Target, a putative tRNA (cytidine(34)-2'-O)-methyltransferase from the SAR202 cluster: MDCQPKLNVVLVTPEIPQNTGNIIRLCANVGAILHLVKPLGFRLDNSNLRRASLDYSDLVDIRLHDSIDSFWDGLSIETIYGAAISGSVLYTTPKYNPGDSIILGPESVGLPENILGRISPQNRVHIPMAPANRSLNISNATAIIVYEMWRQINFLGASISQYKDRSYFS

Starting minibinder, 71 residues: SDTLTFRLDLANPYKVEVLRDGQWIEYTSEDGLHVIQDGDEYLLIGFDEDDDGVPALQVVDNEEELEAALQ

Computed backbone of the complex, before any changes:
Amino acid sequence: MDCQPKLNVVLVTPEIPQNTGNIIRLCANVGAILHLVKPLGFRLDNSNLRRASLDYSDLVDIRLHDSIDSFWDGLSIETIYGAAISGSVLYTTPKYNPGDSIILGPESVGLPENILGRISPQNRVHIPMAPANRSLNISNATAIIVYEMWRQINFLGASISQYKDRSYFS
Amino acid sequence: SDTLTFRLDLANPYKVEVLRDGQWIEYTSEDGLHVIQDGDEYLLIGFDEDDDGVPALQVVDNEEELEAALQ
């Protein structure tokens, strides 16, 4: 019995380290693979390193790609979605499957046209917002879309018993 | 390769696994700062204490930038 393929979260040239770190945690929680496309627009601050508590394993698989082509060339036949304000499709409309990907662009400008142009119009999704609002934080946007994708695949891989005595919030 | 595959354990910042030639290779550090060479580049991995241990990643392109980043 083969394992079902994981969801893929792709960050193109992410610029803000806290957003990337929060998305790493999200991917661990969902069991998604995180793909990062260079360049990364931030630097470590070595003065802030810390030790973690070692109560449980909390694994996340990460792929660091030289280019978007490295990501694309490594995929099989799964569907690739792009998150964009200009996307004509509500993020809840597509039929998501195991192994599907969601691509998010850099925080400042979103997905560049050369990447959007490679995504079929029906796979360019948006999250609705109240009128005249500013853009949504990328870690929040990623969580919203990824949990809808995961809901549609029946929360594949979720555990119901191992968390009953733990906080949901950190 | 054009892609570096690695695995973090968010409960154990002293360990990183990297996929090399089809095998997972475990790296450990005493202070939770990891330096992983990938060709001519280096991937630095750390955990930000001020932000509840959020993982942070940095890529540097040469040894001079690596030395500067490790100051």
């Amino acid at each position: 019995m083969d394992c079902q393929p994981k969801l893929n979260v792709v960050l193109v040239t992410p610029e803000i380290p806290q957003n990337t770190g929060n998305i790493i945690r999200l991917c661990a929680n969902v069991g998604a693979i995180l793909h990062l496309v260079k360049p990364l627009g931030f630097r470590l601050d070595n003065s802030n390193l810390r030790r973690a508590s070692l109560d449980y394993s909390d694994l996340v698989d990460i792929r660091l790609h030289d280019s978007i082509d490295s990501f694309w060339d490594g995929l099989s036949i799964e569907t690739i979605y792009g998150a964009a304000i200009s996307g004509s499709v509500l993020y809840t409309t597509p039929k998501y499957n195991p192994g599907d990907s969601i691509i998010l662009g850099p925080e400042s400008v979103g997905l560049p046209e050369n990447i959007l142009g490679r995504i079929s119009p029906q796979n360019r999704v948006h999250i609705p917002m109240a009128p005249a609002n500013r853009s949504l934080n990328i870690s929040n946007a990623t969580a919203i879309i990824v949990y809808e994708m995961w809901r549609q695949i029946n929360f594949l891989g979720a555990s119901i018993s191992q968390y009953k005595d733990r906080s949901y919030f950190s | 390769s054009d892609t570096l595959t690695f695995r973090l354990d968010l409960a154990n910042p002293y360990k990183v696994e990297v996929l090399r030639d089809g095998q997972w290779i475990e790296y450990t550090s005493e202070d939770g700062l990891h330096v992983i060479q990938d060709g001519d580049e280096y991937l630095l991995i750390g955990f930000d204490e001020d932000d509840d241990g959020v993982p942070a990643l940095q890529v540097v392109d040469n040894e001079e930038e690596l030395e500067a980043a490790l100051q």

The site centred on the target's strand from Leu59 to His65, which paired with the binder's first strand. Beside it lay a helix carrying target Gly21, Ile24 and Arg25, and a long loop running from Lys38 to Asp58. These faced the binder's loops and its fifth and sixth strands.

All structures were generated by modelling, and the effects on binding were predicted from them rather than measured. Each candidate was compared with the template, the best design up to that point.

Candidate 1, F6I + D50S + D51E, was predicted to bind more weakly. In the first strand, Ile6 kept the backbone hydrogen bond to target Ile62, but its side chain lay against target Leu64 instead. In a binder loop, Ser50 gave up target Asn48 while Glu51 reached target Ser47. The pose also shifted, so no single change could be blamed.

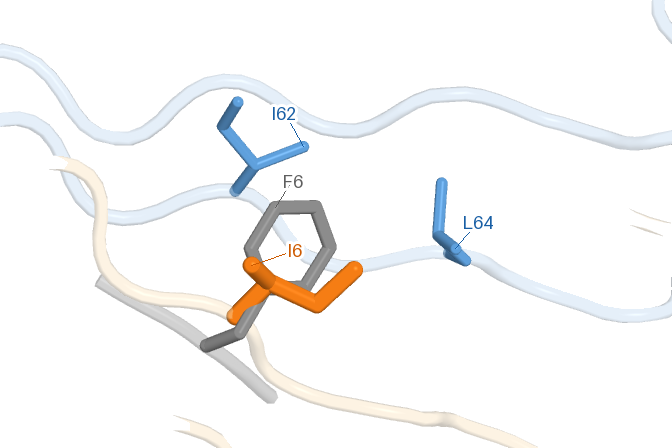
F6I beside target Ile62 and Leu64, with the old side chain gray, the new one orange and target residues blue. These views use one predicted model apiece and draw its polar contacts as dashes; the text follows the consensus of the predictions, so the two can differ.

With R7N + P55M, candidate 2 was expected to reduce affinity sharply. Binder Arg7 had formed a salt bridge with target Asp61, which neutral asparagine cannot do, and Pro55 in the sixth strand had rested on target Ile24. The model could not place this variant reliably, leaving the cause uncertain.

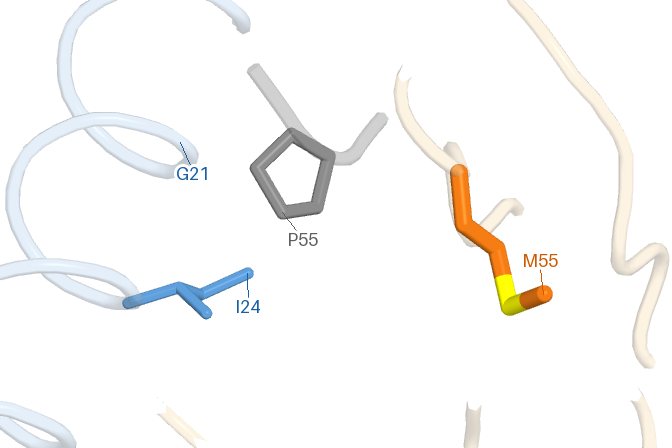
P55M, laid onto the template's pose, with target Gly21 and Ile24.

Candidate 3 carried V59I alone, and predicted affinity increased. Binder Val59, in the sixth strand, had touched target Lys38 and Leu40. Isoleucine kept both and also reached target Leu64, so its extra carbon probably filled a hydrophobic gap while preserving the β-branching that suits a strand. This became the template.

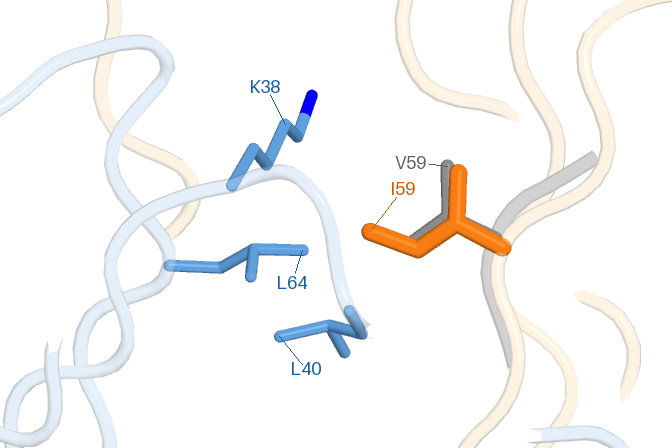
V59I among target Lys38, Leu40 and Leu64.

Candidate 4, T3V + V54L + A56V, was predicted to stabilize the complex. At the start of the sixth strand, binder Val54 had touched only target Gly21, whereas the longer leucine spread across Gln18, Gly21, Asn22 and Arg25 of that helix. Binder Val56 stayed against target Leu44, and Val3 lay on target Arg63 and His65 without threonine's hydrogen bond to the latter. Wider helix coverage was a plausible reason, though it was not isolated. All three changes were carried forward.

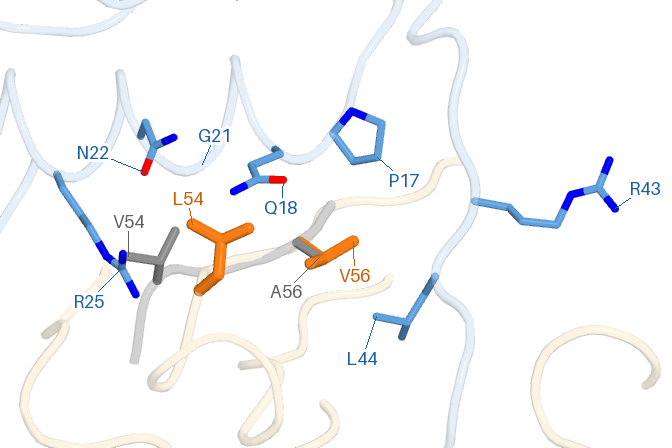
V54L and A56V with target Gln18, Gly21, Asn22, Arg25 and Leu44.

Predicted affinity fell steeply for candidate 5, L4W + N12M. Trp4 retained the first strand's backbone bond to target Leu64 but lost leucine's side-chain packing there. In the following loop, Met12 lost asparagine's hydrogen bond to target Ser53. The pose moved and binder Arg7 lost its salt bridge, suggesting poorly accommodated bulk.

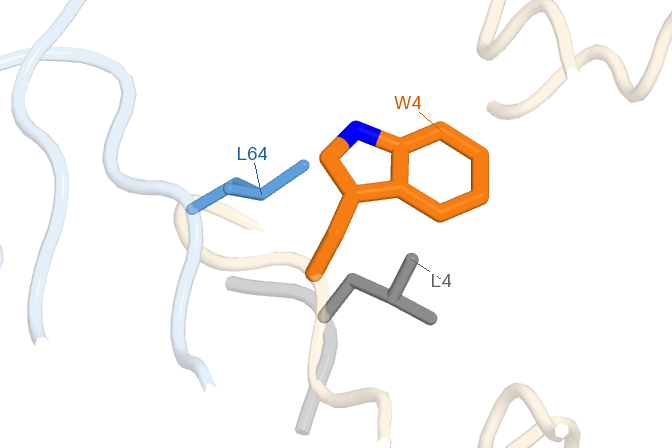
L4W next to target Leu64.

Candidate 6, E49K + V56A, was expected to reduce affinity greatly. Binder loop residue Glu49 had made a salt bridge to target Arg50 and a backbone bond to target Asn48. Lysine, whose charge would repel arginine, lost both and touched target Leu49 instead. Ala56 no longer held target Leu44, so either change could have contributed.

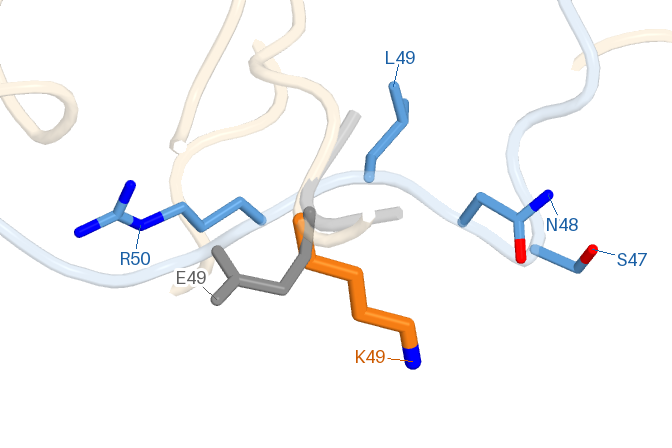
E49K near target Asn48, Leu49 and Arg50.

S1T + D9S + E41Q, candidate 7, was predicted to bind much more weakly. The binder's first residue hardly met the target in either form. At the end of the first strand, Asp9 had bonded to the backbone of target Asp58 and leaned on target Leu59, but the shorter serine only grazed them. In the fifth strand, Gln41 replaced a salt bridge to target Lys38 with a hydrogen bond. Binder residues 10 to 12 also lost contacts, as though that loop had loosened.

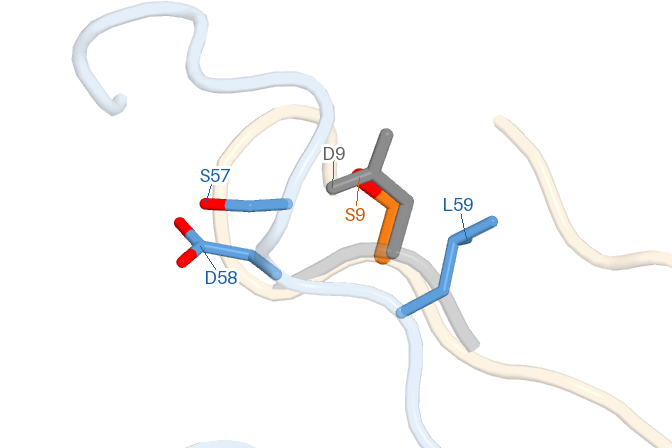
D9S with target Ser57, Asp58 and Leu59.

Candidate 8, E41P + L44A + I59T, was predicted to destabilize the complex severely. Binder Pro41 lost the salt bridge to target Lys38, and proline generally disrupts strands. The smaller, polar Thr59 no longer reached target Leu64. Binder position 44 had little target contact before or after, although alanine might have weakened the fold.

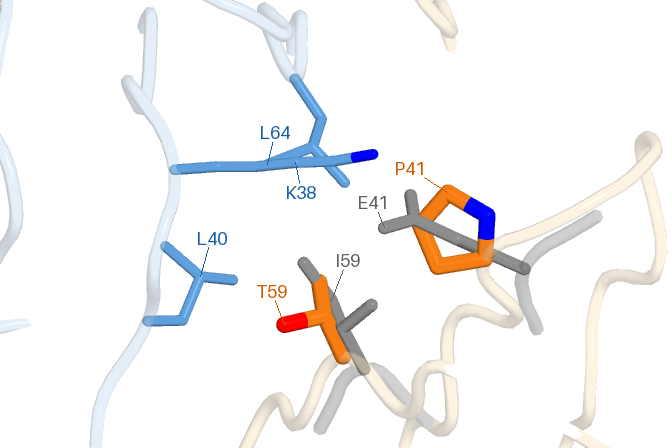
I59T and E41P with target Lys38, Leu40 and Leu64.

For candidate 9, F6A + D50E, predicted affinity decreased markedly. Binder Ala6 kept its backbone bond to target Ile62 but lost the ring's packing, and Glu50 lost aspartate's hydrogen bond to target Asn48. As in candidate 1, positions 6 and 50 changed together and both lost their side-chain partners, so their roles could not be separated.

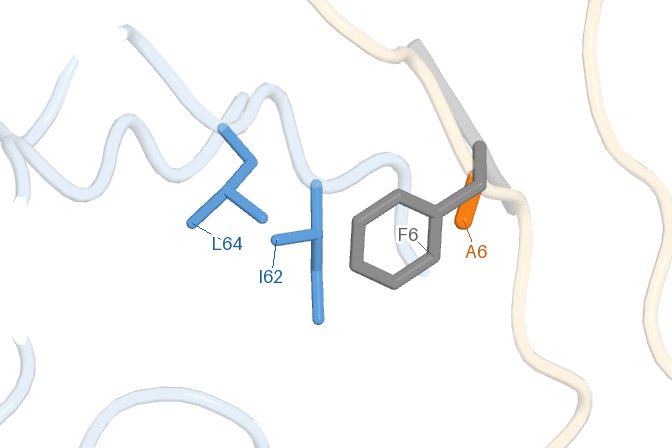
F6A beside target Ile62 and Leu64.

Candidate 10 combined A11N + E30D + L54I and was predicted to bind far more weakly. Binder Ala11 had nestled against target Leu54, Tyr56 and Ser57, with a backbone bond to the first of these. Asparagine kept only Tyr56. Binder Ile54 lost all of leucine's helix contacts, perhaps because it branches closer to the backbone. Binder loop position 30 had no lasting target contact either way.

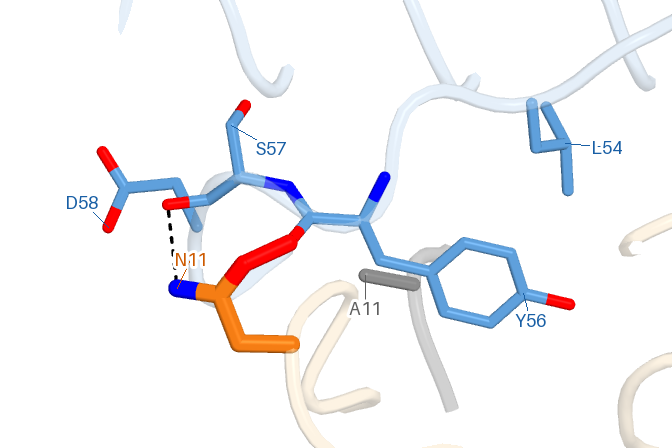
A11N with target Leu54, Tyr56, Ser57 and Asp58.

G32S + L43I + E49Y, candidate 11, was expected to reduce affinity. Binder Tyr49 lost the bonds to target Asn48 and Arg50, as lysine had, and Ile43 in the fifth strand drew back from target Leu64. Ser32 removed only a glancing loop contact. New packing by binder Leu8 on target Ile24 and Val60 apparently did not compensate.

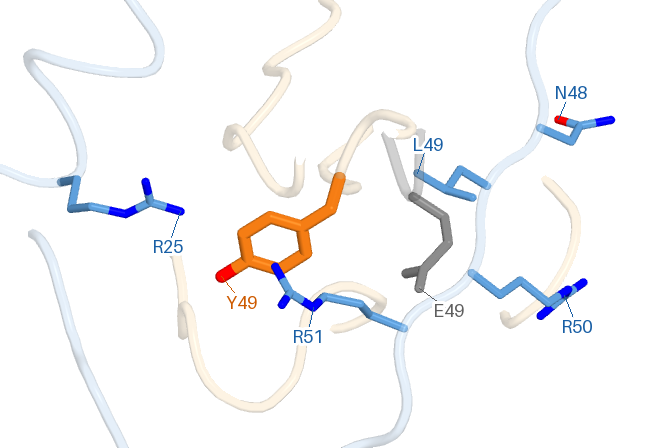
E49Y with target Arg25, Asn48, Leu49 and Arg50.

Candidate 12, F6Y + R7W + Q58E, was predicted to destabilize the complex greatly. It added a hydroxyl to the ring that had met target Ile62 and removed the charge paired with target Asp61. It also charged the sixth-strand glutamine that had bonded to the backbone of target Leu44. No trustworthy pose emerged, so the new contacts were unknown.

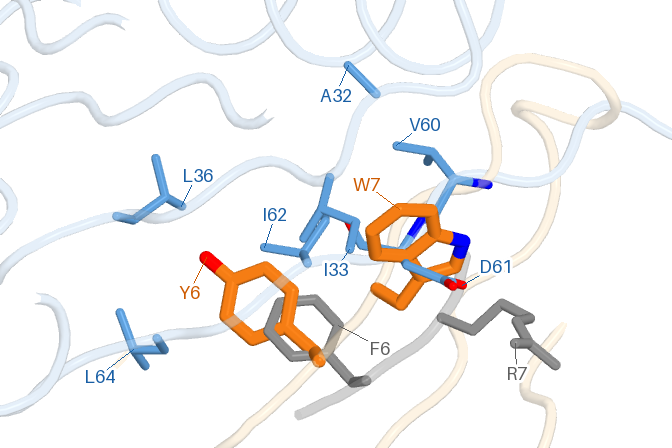
F6Y and R7W, laid onto the template's pose, with target Val60, Asp61, Ile62 and Leu64.

Candidate 13, E41D + L57F, was expected to enhance affinity. In the sixth strand, Phe57 kept leucine's contact with target Ile24 and extended to target Leu36. The shorter Asp41 preserved the salt bridge to target Lys38 without sitting close to the like charge of target Asp66. Fuller hydrophobic packing and less repulsion could both have helped. The pair entered the template.

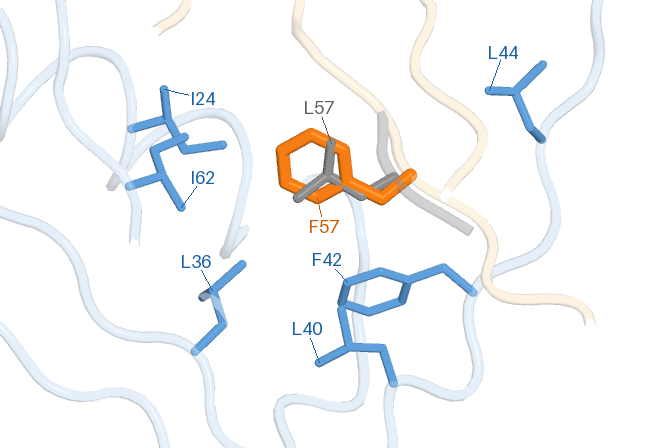
L57F among target Ile24, Leu36, Leu40, Phe42, Leu44 and Ile62.

With L4F + R7V + D9Y, candidate 14 showed a large drop in predicted affinity. All three changes lay in the binder's first strand. Phe4, like tryptophan earlier, kept the backbone bond to target Leu64 but lost the packing. Val7 and Tyr9 both touched target Leu59, at the cost of the salt bridge to target Asp61 and the bond to the backbone of target Asp58.

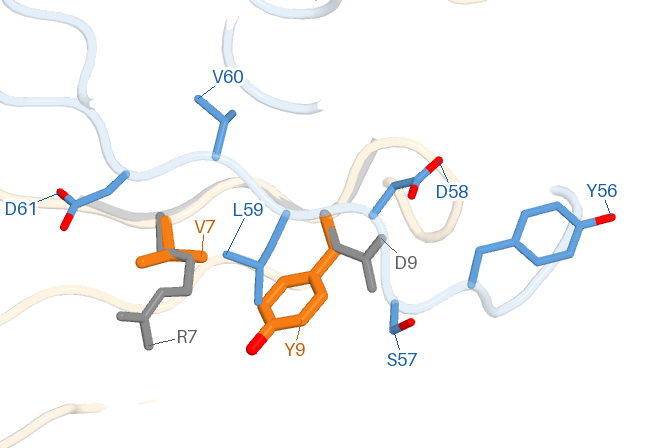
D9Y and R7V along the target segment from Tyr56 to Asp61.

Candidate 15, L4P + A11T + E49D, was predicted to bind much more weakly. Proline lacks the amide hydrogen used in strand pairing, here opposite target Leu64. Threonine added bulk where binder Ala11 had fitted by target Tyr56, and aspartate shortened the reach toward target Arg50. These explanations remained tentative because the modelled placement was unreliable.

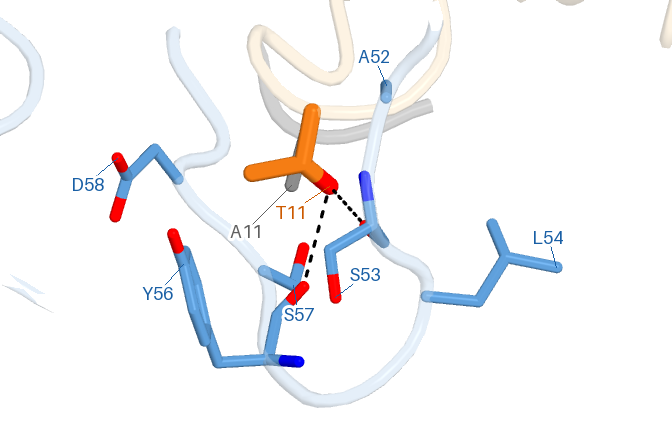
A11T with target Ser53, Leu54, Tyr56 and Ser57.

Predicted affinity decreased substantially for candidate 16, D9N + F57I. Binder Ile57 kept target Ile24 but lost target Leu36, consistent with the ring's reach being useful. Binder Asn9 retained the bond to the backbone of target Asp58 and the contact with target Leu59, though it lost target Ser57. Its share of the decline was unclear.

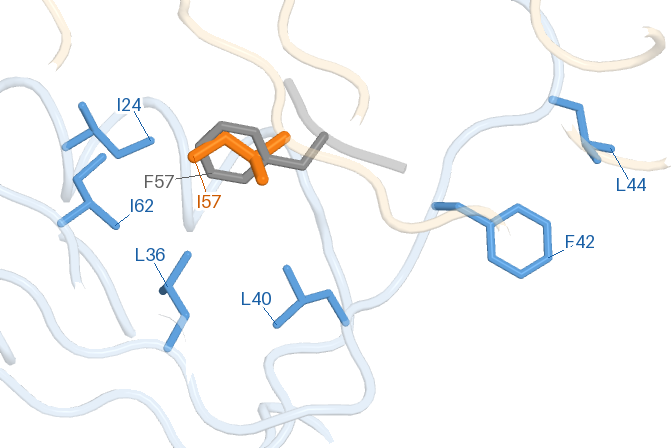
F57I among target Ile24, Leu36, Leu40, Phe42, Leu44 and Ile62.

The best design was candidate 13, carrying T3V + E41D + V54L + A56V + L57F + V59I. It had a confidently modelled interface and was predicted to bind much more tightly than the starting design.

Final sequence: SDVLTFRLDLANPYKVEVLRDGQWIEYTSEDGLHVIQDGDDYLLIGFDEDDDGLPVFQIVDNEEELEAALQ

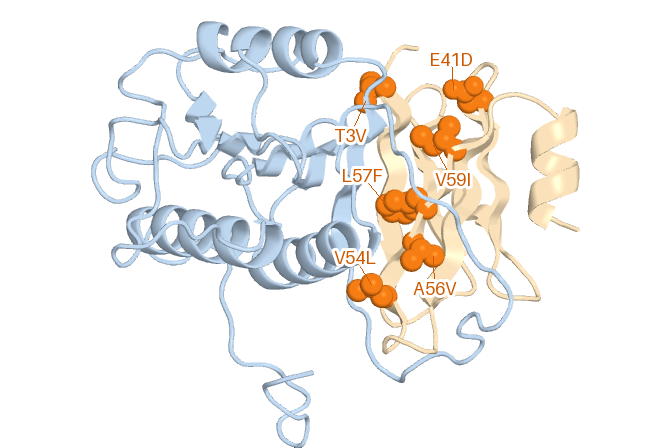
The final complex, with the target pale blue, the binder pale orange and the side chains that differ from the start as orange spheres.

The predictions favored a binder whose first strand paired with the target through the backbone of positions 4, 6 and 8. The preferred side chains there were Leu4 on target Leu64, Phe6 on target Ile62, Arg7 opposite target Asp61 and Asp9 at the backbone of target Asp58. A small Ala11 and a hydrogen-bonding Asn12 suited the adjoining loop.

Along the sixth strand, the predictions favored somewhat larger hydrophobic residues: Leu54 over the target helix, Val56 on target Leu44, Phe57 spanning target Ile24 and Leu36, and Ile59 reaching target Leu64. Only the last was tested alone. Around these, the favored binder residues were acidic, with Asp41 at target Lys38, Glu49 at target Arg50 and Asp50 at target Asn48.

Predicted affinity was lower in candidates that put aromatics at binder position 4, introduced proline into a strand, enlarged Ala11, removed the salt bridges or cut the reach of positions 54, 56, 57 or 59. Those changes always came with others, so they marked things to avoid without establishing the cost of each.